User: The target is a CNP1-like family protein from the Rhizobium/Agrobacterium group, possibly just one domain of it, and the binder is a 90-residue minibinder.

Target sequence: MRVFLAASATLAAVSAQAAEWQTYSNDRYGFTVEVPPGFVMQRAPDNGDGGTFLGRNGDRIFVFGTFLVDLFFDDEARNRIVQAKKLGWDISYSRIEPDWASYSGTKGDRILYVRGNWLCKDAAAFVHLEYRSRDRKAYDAIVKRMIASLKPVGCPE

Starting design: MTKREQILELLRAALAELRANGGDDAKQSPSARFFINEAAYQLTQLAARLGREDERFRSLAEQFEQIPTDPTRQSRRFIEAGEELLRLLE

Structure prediction before any mutation:
């Protein structure tokens, strides 16, 4: 009989890049999202805010949640676009709806793509991708799949 | 646990991370730096809300707001502002 203890769904200690799409779950804010292959989850601070995934060529994926303090989701998205611009991103695309937003831009040879979704309990989830401009076409499919996979969980009925 | 209490838990975790690295910005991983900046962003909003009734918190909101976009002494500035916030809430 084979022992399966090392193959449990607790891949939080993954030491190598995953070969397949894997699910990230965040219990603090209540969401799940799929992460593409070729990214290695980094050790995160013990606050439960999100996960960092590093790929080749300096590619980065951050998935995280935040609480909405006295503002609606669309205001949160506008504020984050302002912050991205302060960090040097040239934001050339944005779409903001009451319960979701996407925005993207460039800094040098890098692309930023962010998707945010309102969650129940006055919180939001964000997927933040940074990648090379020359990889844009490959990342279009990755972004589409990640956005489709971003789901709230644990919401009251 | 209230939303305020959960945000303060985030502050305490960020402080612990920064103290473990001796407050040295050069020793922060990109992952830690990103989440410290996210903590500063969320603490800006909490301090601003508290500052509607108490000017001392409005000054803290201004301090947190600058951290994600000004790399100079980020760790020390976060620690100083974060410890002051906790002290004011005692």
């Amino acid at each position: 009989m084979r022992v399966f203890l090392a193959a449990s769904a607790t891949l939080a200690a993954v030491s190598a890049q995953a070969a397949e799409w894997q699910t990230y779950s965040n219990d603090r804010y209540g969401f799940t999202v799929e992460v593409p292959p070729g990214f290695v989850m980094q050790r995160a601070p013990d606050n439960g805010d999100g996960g960092t995934f590093l790929g080749r060529n300096g590619d980065r994926i951050f998935v995280f949640g935040t609480f909405l303090v006295d503002l609606f989701f669309d205001d949160e998205a506008r504020n984050r676009i302002v912050q991205a611009k302060k960090l040097g991103w040239d934001i050339s695309y944005s779409r903001i709806e009451p319960d979701w937003a996407s925005y993207s831009g460039t800094k040098g040879d890098r692309i930023l793509y962010v998707r945010g979704n309102w969650l129940c309990k006055d919180a939001a989830a964000f997927v933040h991708l940074e990648y090379r401009s020359r990889d844009r076409k490959a990342y279009d499919a990755i972004v589409k799949r990640m956005i489709a996979s971003l789901k709230p969980v644990g919401c009251p009925e | 646990m209230t939303k305020r209490e959960q945000i303060l838990e985030l502050l305490r975790a960020a402080l612990a991370e920064l103290r473990a690295n001796g407050g040295d910005d050069a020793k922060q991983s990109p992952s830690a730096r990103f989440f410290i900046n996210e903590a500063a962003y969320q603490l800006t909003q909490l301090a601003a809300r508290l500052g509607r009734e108490d000017e001392r918190f409005r000054s803290l909101a201004e301090q947190f707001e600058q951290i994600p976009t000004d790399p100079t002494r980020q760790s020390r500035r976060f620690i100083e502002a974060g410890e002051e916030l906790l002290r004011l809430l005692e």

How does this design sit on the target?

Model: All structures and outcomes here are computed predictions, not laboratory measurements. The binder's second helix lies across the target's strands. On it, Pro30 meets target Arg60, Ser31 hydrogen-bonds to Thr52, and Phe34 rests against Phe62, Phe64 and His128. Further along, binder Glu38 forms a salt bridge with target Arg80, binder Tyr41 hydrogen-bonds to Glu76 on a target helix, and binder Gln42 hydrogen-bonds to Thr66. From the first helix, Gln6, Ile7 and Glu9 reach target Phe67, Val69 and Arg28, respectively.

User: Taking that as the current lead, what does the binder mutation p.Gln6Thr do?

Model: Predicted binding is essentially unchanged. Gln6 lies against target Phe67, and the shorter threonine keeps that contact while also touching target Arg28. Elsewhere, a few contacts appear and binder Ser31 loses its hydrogen bond, with no net benefit. Gln6 stays.

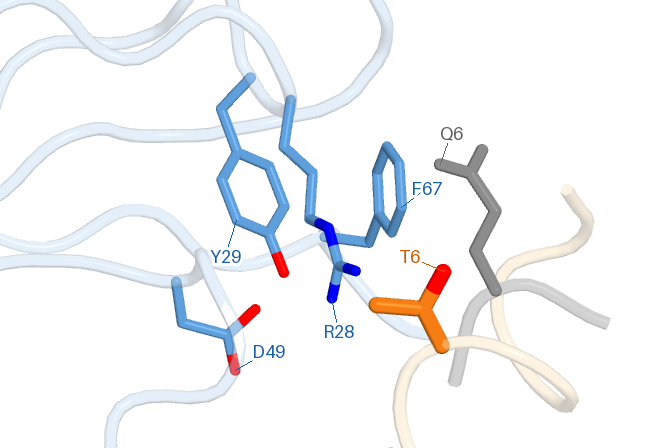
The p.Gln6Thr site with target Arg28, Tyr29, Asp49 and Phe67; close-ups show the old side chain in gray, the new one in orange and target residues in blue. Dashes in these pictures mark polar contacts in a single prediction; the text counts only contacts that most of the models share.

User: What about p.Ala32Gly, in the second helix?

Model: It makes no real difference to predicted affinity. Neither residue holds a steady contact with the target, so the missing methyl group probably contributes little there. Some backbone hydrogen bonds appear elsewhere without shifting the outcome, and Ala32 remains.

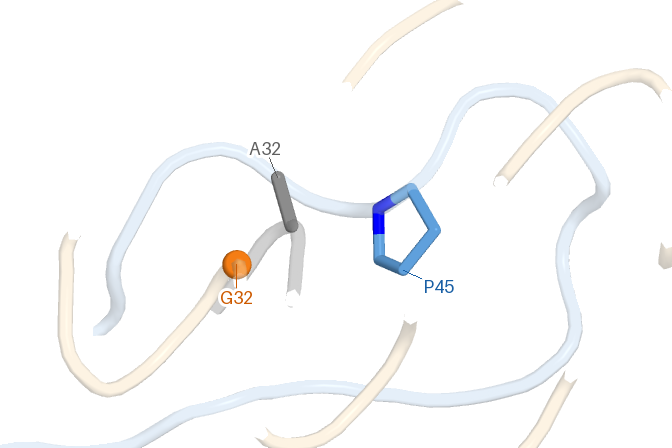
The p.Ala32Gly site beside target Pro45.

User: And p.Pro68Ala, in a binder loop?

Model: Predicted binding stays about level. Pro68 has no consistent target contact, and alanine only grazes target Gln83 and Leu87. The rigid proline ring seems dispensable, but the mutation is not adopted.

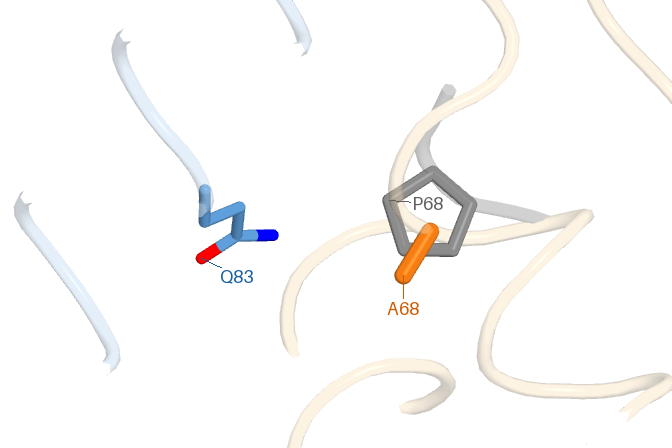
The p.Pro68Ala site near target Gln83.

User: How does p.Ser31Ile fare?

Model: Predicted affinity rises. Serine contacts and hydrogen-bonds to target Thr52. Isoleucine gives up that bond but lies against target Gln42, Thr52 and Leu54. A branched hydrocarbon side chain probably covers this partly nonpolar patch better than a small hydroxyl-bearing one. A salt bridge from binder Glu65 to target Lys86 also appears, though it does so in unchanged candidates too. Ile31 enters the current lead.

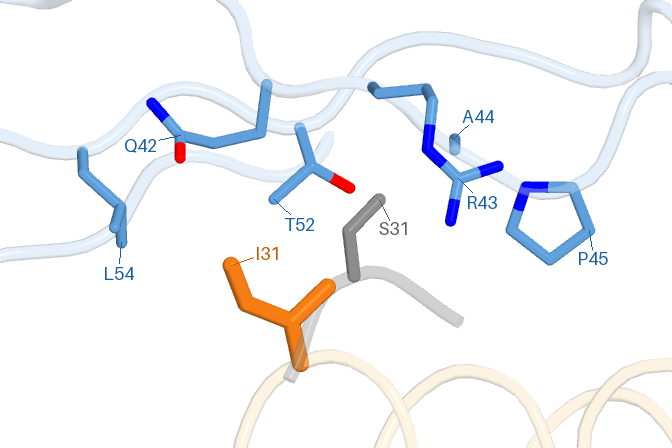
The p.Ser31Ile site with target Gln42, Arg43, Ala44, Pro45, Thr52 and Leu54.

User: What happens with p.Pro68Tyr?

Model: Predicted binding is sharply reduced. In the current lead, proline just brushes target Gln83 and Leu87. Tyrosine presses against Gln83, while binder Tyr41 loses its own contact with that residue. Binder Pro30 and Ile31 also lose target Arg60 and Leu54, respectively, although new contacts form elsewhere. Since alanine is tolerated here, the likely problem is a bulky ring disturbing how the second helix sits. Pro68 is retained.

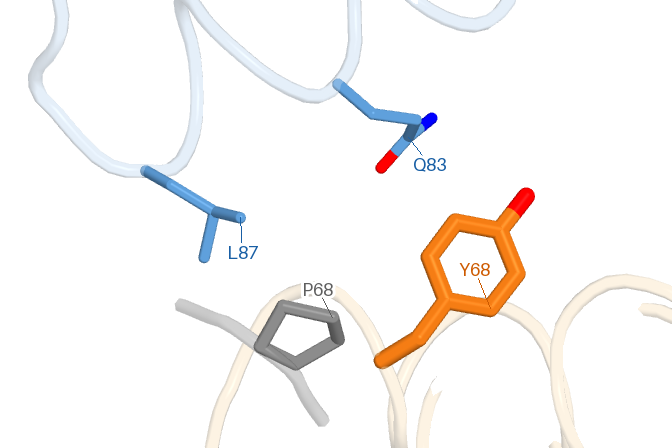
The p.Pro68Tyr site with target Gln83 and Leu87.

User: What does the neighboring mutation p.Thr69Asn do?

Model: This candidate has improved predicted binding. Threonine rests against target Lys86, whereas asparagine touches it only lightly. Binder Met1 gains contact with target Phe67, but binder Arg49 loses its packing against Val69, and binder Arg52 its salt bridge with Asp70. These contacts do not readily explain the gain. Asn69 is carried forward with Ile31.

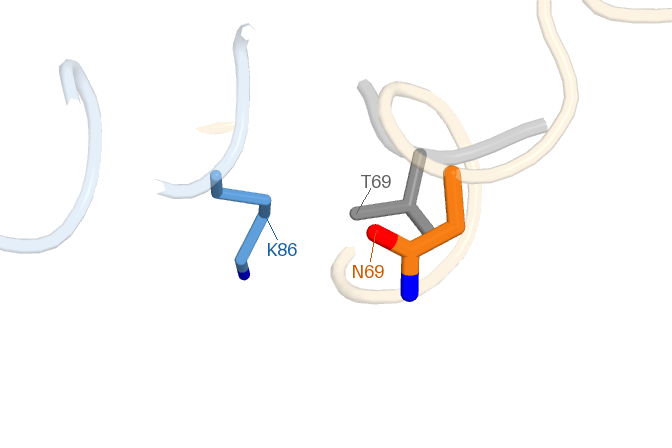
The p.Thr69Asn site beside target Lys86.

User: And p.Leu10Ile, in the first helix?

Model: Predicted affinity hardly moves. Leucine skims target Asn47, and isoleucine skims Phe67 and Val69 instead. Both are hydrophobic and only lightly engaged, which may be why the branching matters little. Leu10 stays.

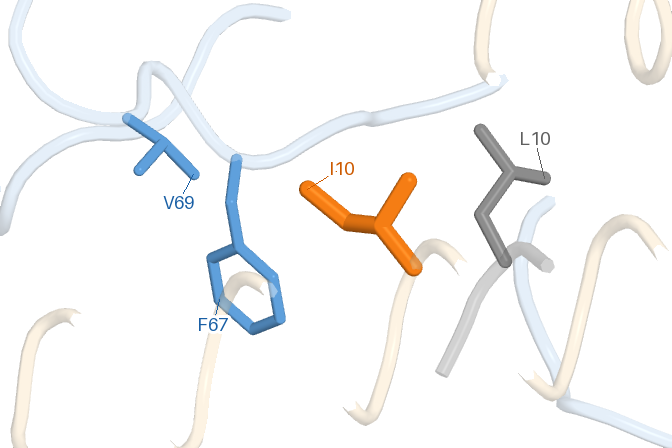
The p.Leu10Ile site with target Phe67 and Val69, with the old binder laid onto the new pose.

User: What comes of p.Phe78Tyr, in the fourth helix?

Model: A rise in predicted affinity. Neither ring makes steady contact with the target, so the interface contacts offer no explanation. The added hydroxyl might affect the binder's own packing or surface, but that is conjecture. Tyr78 joins Ile31 and Asn69 in the current lead.

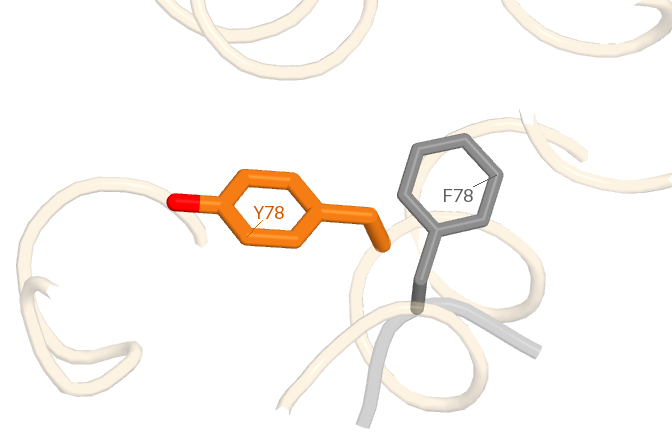
The p.Phe78Tyr site, with no target residue close enough to be drawn.

User: How about p.Tyr41Phe?

Model: Predicted binding is about the same. Removing the hydroxyl removes the hydrogen bond to target Glu76, but the ring still lies against target Asn79, Arg80 and Gln83. Binder Gln45 now hydrogen-bonds to Glu76 and may compensate. This suggests the ring matters more than its hydroxyl. The current lead keeps Tyr41.

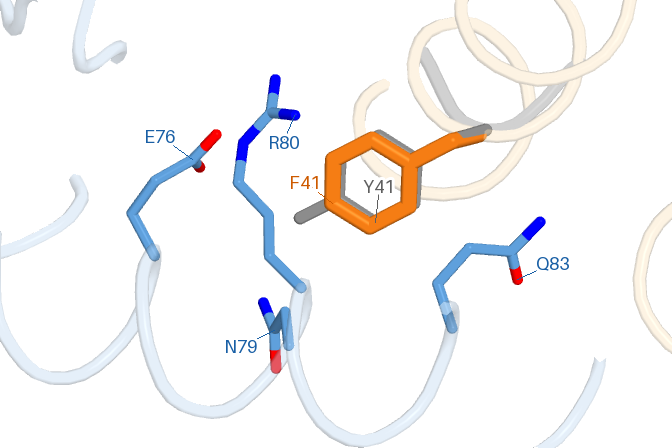
The p.Tyr41Phe site with target Glu76, Asn79, Arg80 and Gln83.

User: What does p.Ile31Trp give?

Model: Predicted affinity falls steeply. In the current lead, isoleucine fits against target Thr52, Leu54 and Phe62. Tryptophan touches these and also target Gln42, Phe53 and Arg60, while binder Phe35 loses Phe62. Touching more of the target need not mean fitting it better. Taken with serine, this suggests the site suits a medium-sized hydrophobic group and is crowded by a rigid double ring. Ile31 remains.

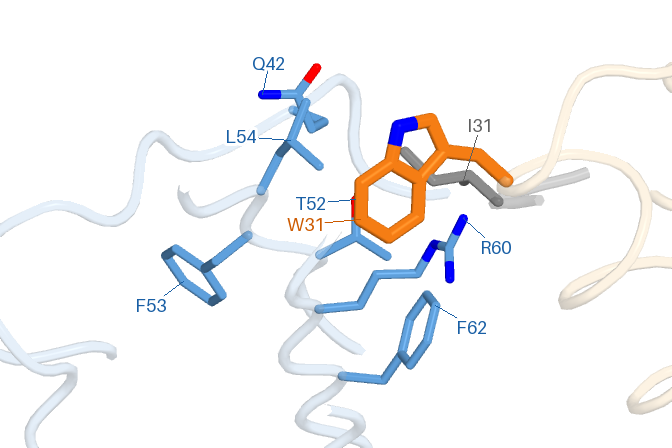
The p.Ile31Trp site with target Gln42, Thr52, Phe53, Leu54, Arg60 and Phe62.

User: And p.Gln6Ala?

Model: There is no appreciable change in predicted binding. Alanine still reaches target Phe67, as glutamine and threonine do, so this contact apparently needs neither a long side chain nor an amide. The mutation is left out.

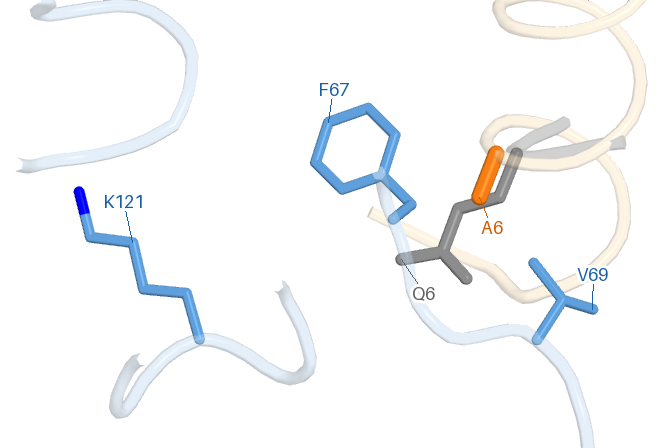
The p.Gln6Ala site with target Phe67, Val69 and Lys121.

User: What is the effect of p.Glu9Gln?

Model: Predicted affinity holds roughly steady. Glutamate forms a salt bridge with target Arg28, while neutral glutamine simply lies against Arg28 and Phe67. Binder Glu38 also slips off target Phe64. The salt bridge seems to add little, as is common for ion pairs exposed to water. Glu9 is kept.

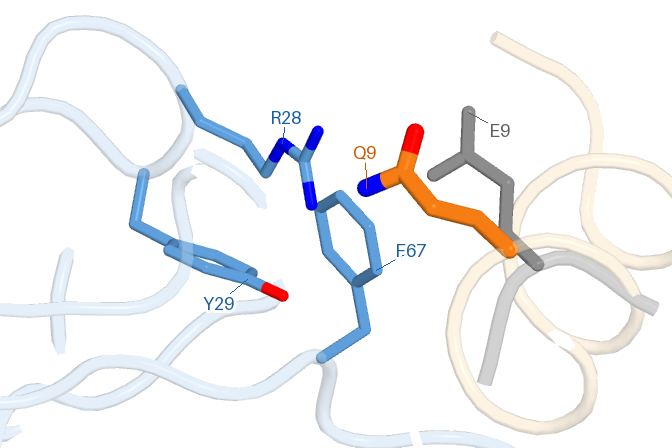
The p.Glu9Gln site with target Arg28, Tyr29 and Phe67.

User: How does p.Pro30Glu compare?

Model: It leaves predicted binding much as it is. Both residues rest against target Arg60. Glutamate could in principle pair with that positive charge, but no salt bridge appears in the model. Pro30 stays.

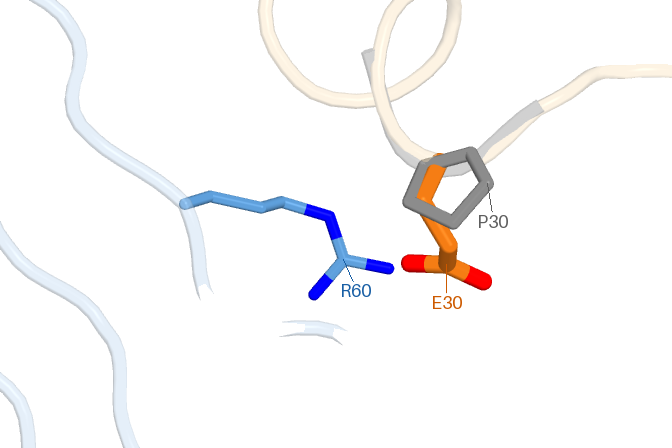
The p.Pro30Glu site beside target Arg60.

User: What about p.Glu38Phe?

Model: This one greatly reduces predicted binding. Glutamate lies against target Phe64 and forms a salt bridge with target Arg80. Phenylalanine keeps the first contact but cannot make the second. Elsewhere, binder Lys3 loses its packing against target Asp70, and binder Phe35 gains Thr52. Leaving Arg80 without its partner is a plausible cause, though the ring's bulk may also contribute. Glu38 is retained.

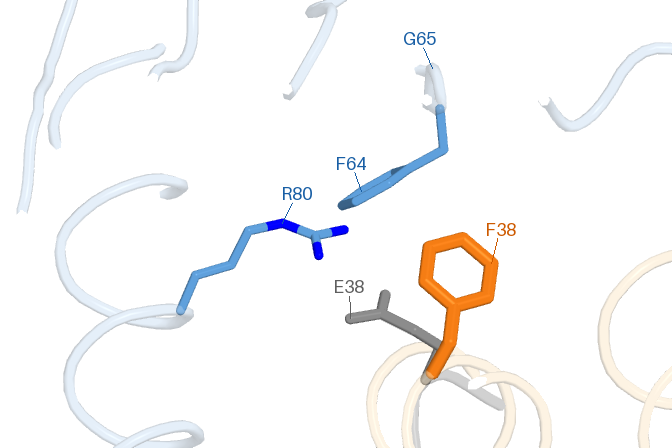
The p.Glu38Phe site with target Phe64, Gly65 and Arg80.

User: And p.Tyr41His?

Model: Predicted affinity falls by a wide margin. Histidine still touches target Asn79, Arg80 and Gln83, but lacks tyrosine's hydrogen bond to Glu76. Phenylalanine lacks it too and is tolerated, so that loss alone is an unlikely cause. The smaller, more polar ring may pack less well against the target helix, and binder Gln45 does not pick up Glu76 here. The current lead keeps Tyr41.

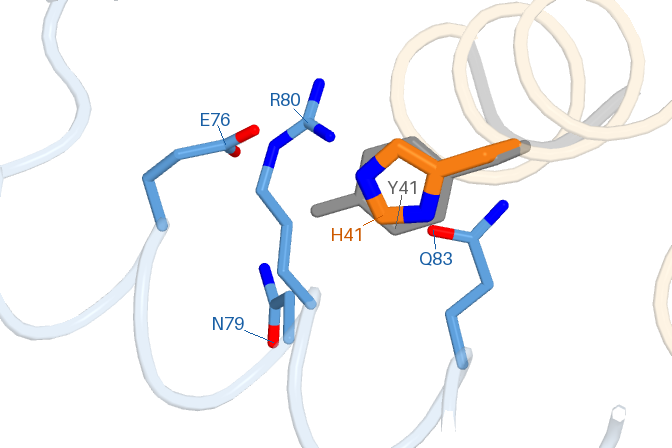
The p.Tyr41His site with target Glu76, Asn79, Arg80 and Gln83.

User: What does p.Arg49Lys do, further along that binder helix?

Model: Predicted binding is effectively unchanged. Arginine hydrogen-bonds to the backbone of target Val69, and lysine does the same while also leaning against that residue. Either long, positively charged donor seems to serve. Arg49 stays.

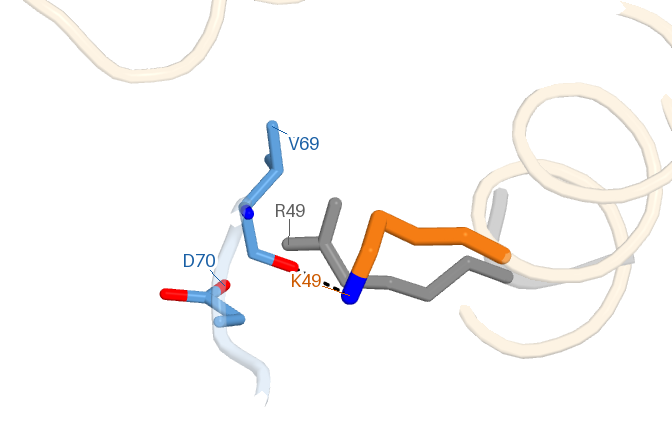
The p.Arg49Lys site with target Val69 and Asp70.

User: How does p.Glu9Lys turn out?

Model: Predicted affinity is about level with the current lead. The salt bridge to target Arg28 gives way to two positive charges close together, with lysine lying against Arg28 and Phe67. Negative, neutral and positive residues all perform similarly here, so charge seems unimportant at this position. Glu9 remains.

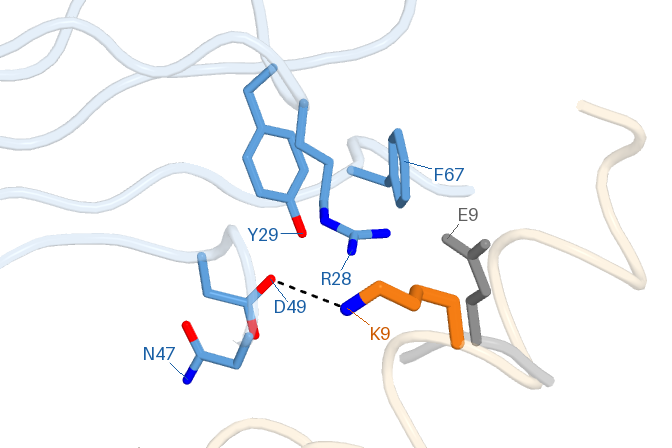
The p.Glu9Lys site with target Arg28, Tyr29, Asn47, Asp49 and Phe67.

User: And p.Asn37Asp?

Model: Predicted binding shows little change. Both residues contact target Leu87, and their similar shapes probably let one stand in for the other. Binder Phe35 loses target Phe62, but that happens in unchanged and much weaker candidates alike, so it says little by itself. Asn37 stays.

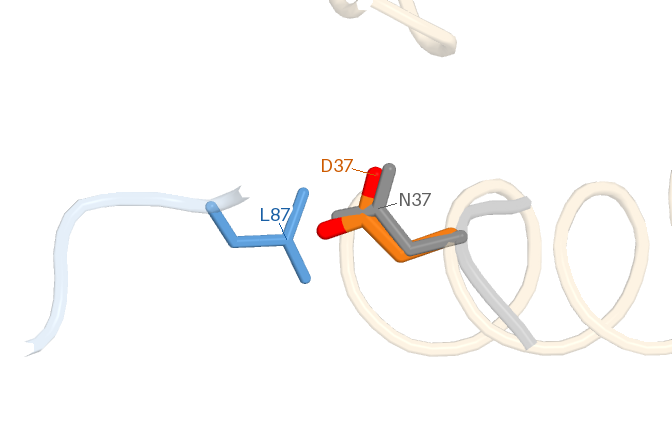
The p.Asn37Asp site beside target Leu87.

User: Which design comes out best overall?

Model: The one carrying p.Ser31Ile, p.Thr69Asn and p.Phe78Tyr. Its predicted binding is greatly improved over the starting design, and its interface is modelled with confidence. In this model, binder Asn69 hydrogen-bonds to the backbone of target Lys86, which may hint at its benefit.

Final design: MTKREQILELLRAALAELRANGGDDAKQSPIARFFINEAAYQLTQLAARLGREDERFRSLAEQFEQIPNDPTRQSRRYIEAGEELLRLLE

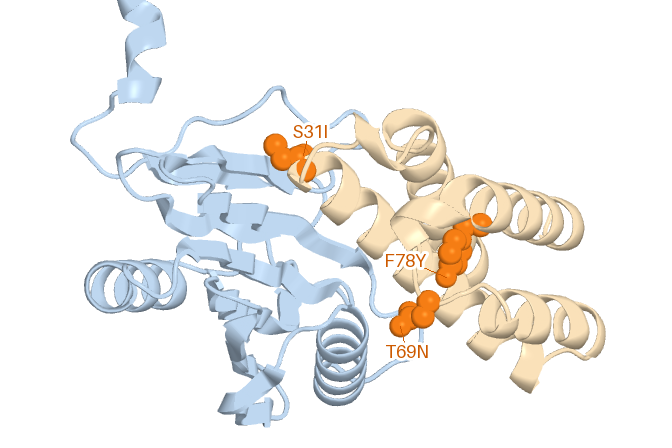
The whole final complex, with the target in pale blue, the binder in pale orange and side chains that differ from the start as orange spheres.

User: So what does this target want from a binder?

Model: The predictions favor an interface carried by the binder's second helix. Position 31 suits a medium-sized hydrophobic residue, isoleucine, against target Thr52, Leu54 and Phe62. Position 38 favors glutamate paired with target Arg80, and position 41 tyrosine or phenylalanine against target Asn79, Arg80 and Gln83. Binder Phe34 covers target Phe62, Phe64 and His128, and binder Gln42 hydrogen-bonds to Thr66, though neither is tested by mutation.

Beyond that helix, the predictions favor binder Asn69 and Tyr78, for less certain reasons. Binder positions 6, 9, 10, 30, 32, 37 and 49 tolerate the substitutions tried. The choices to avoid are tryptophan at 31, phenylalanine at 38, histidine at 41 and tyrosine at 68, each of which sharply reduces predicted binding.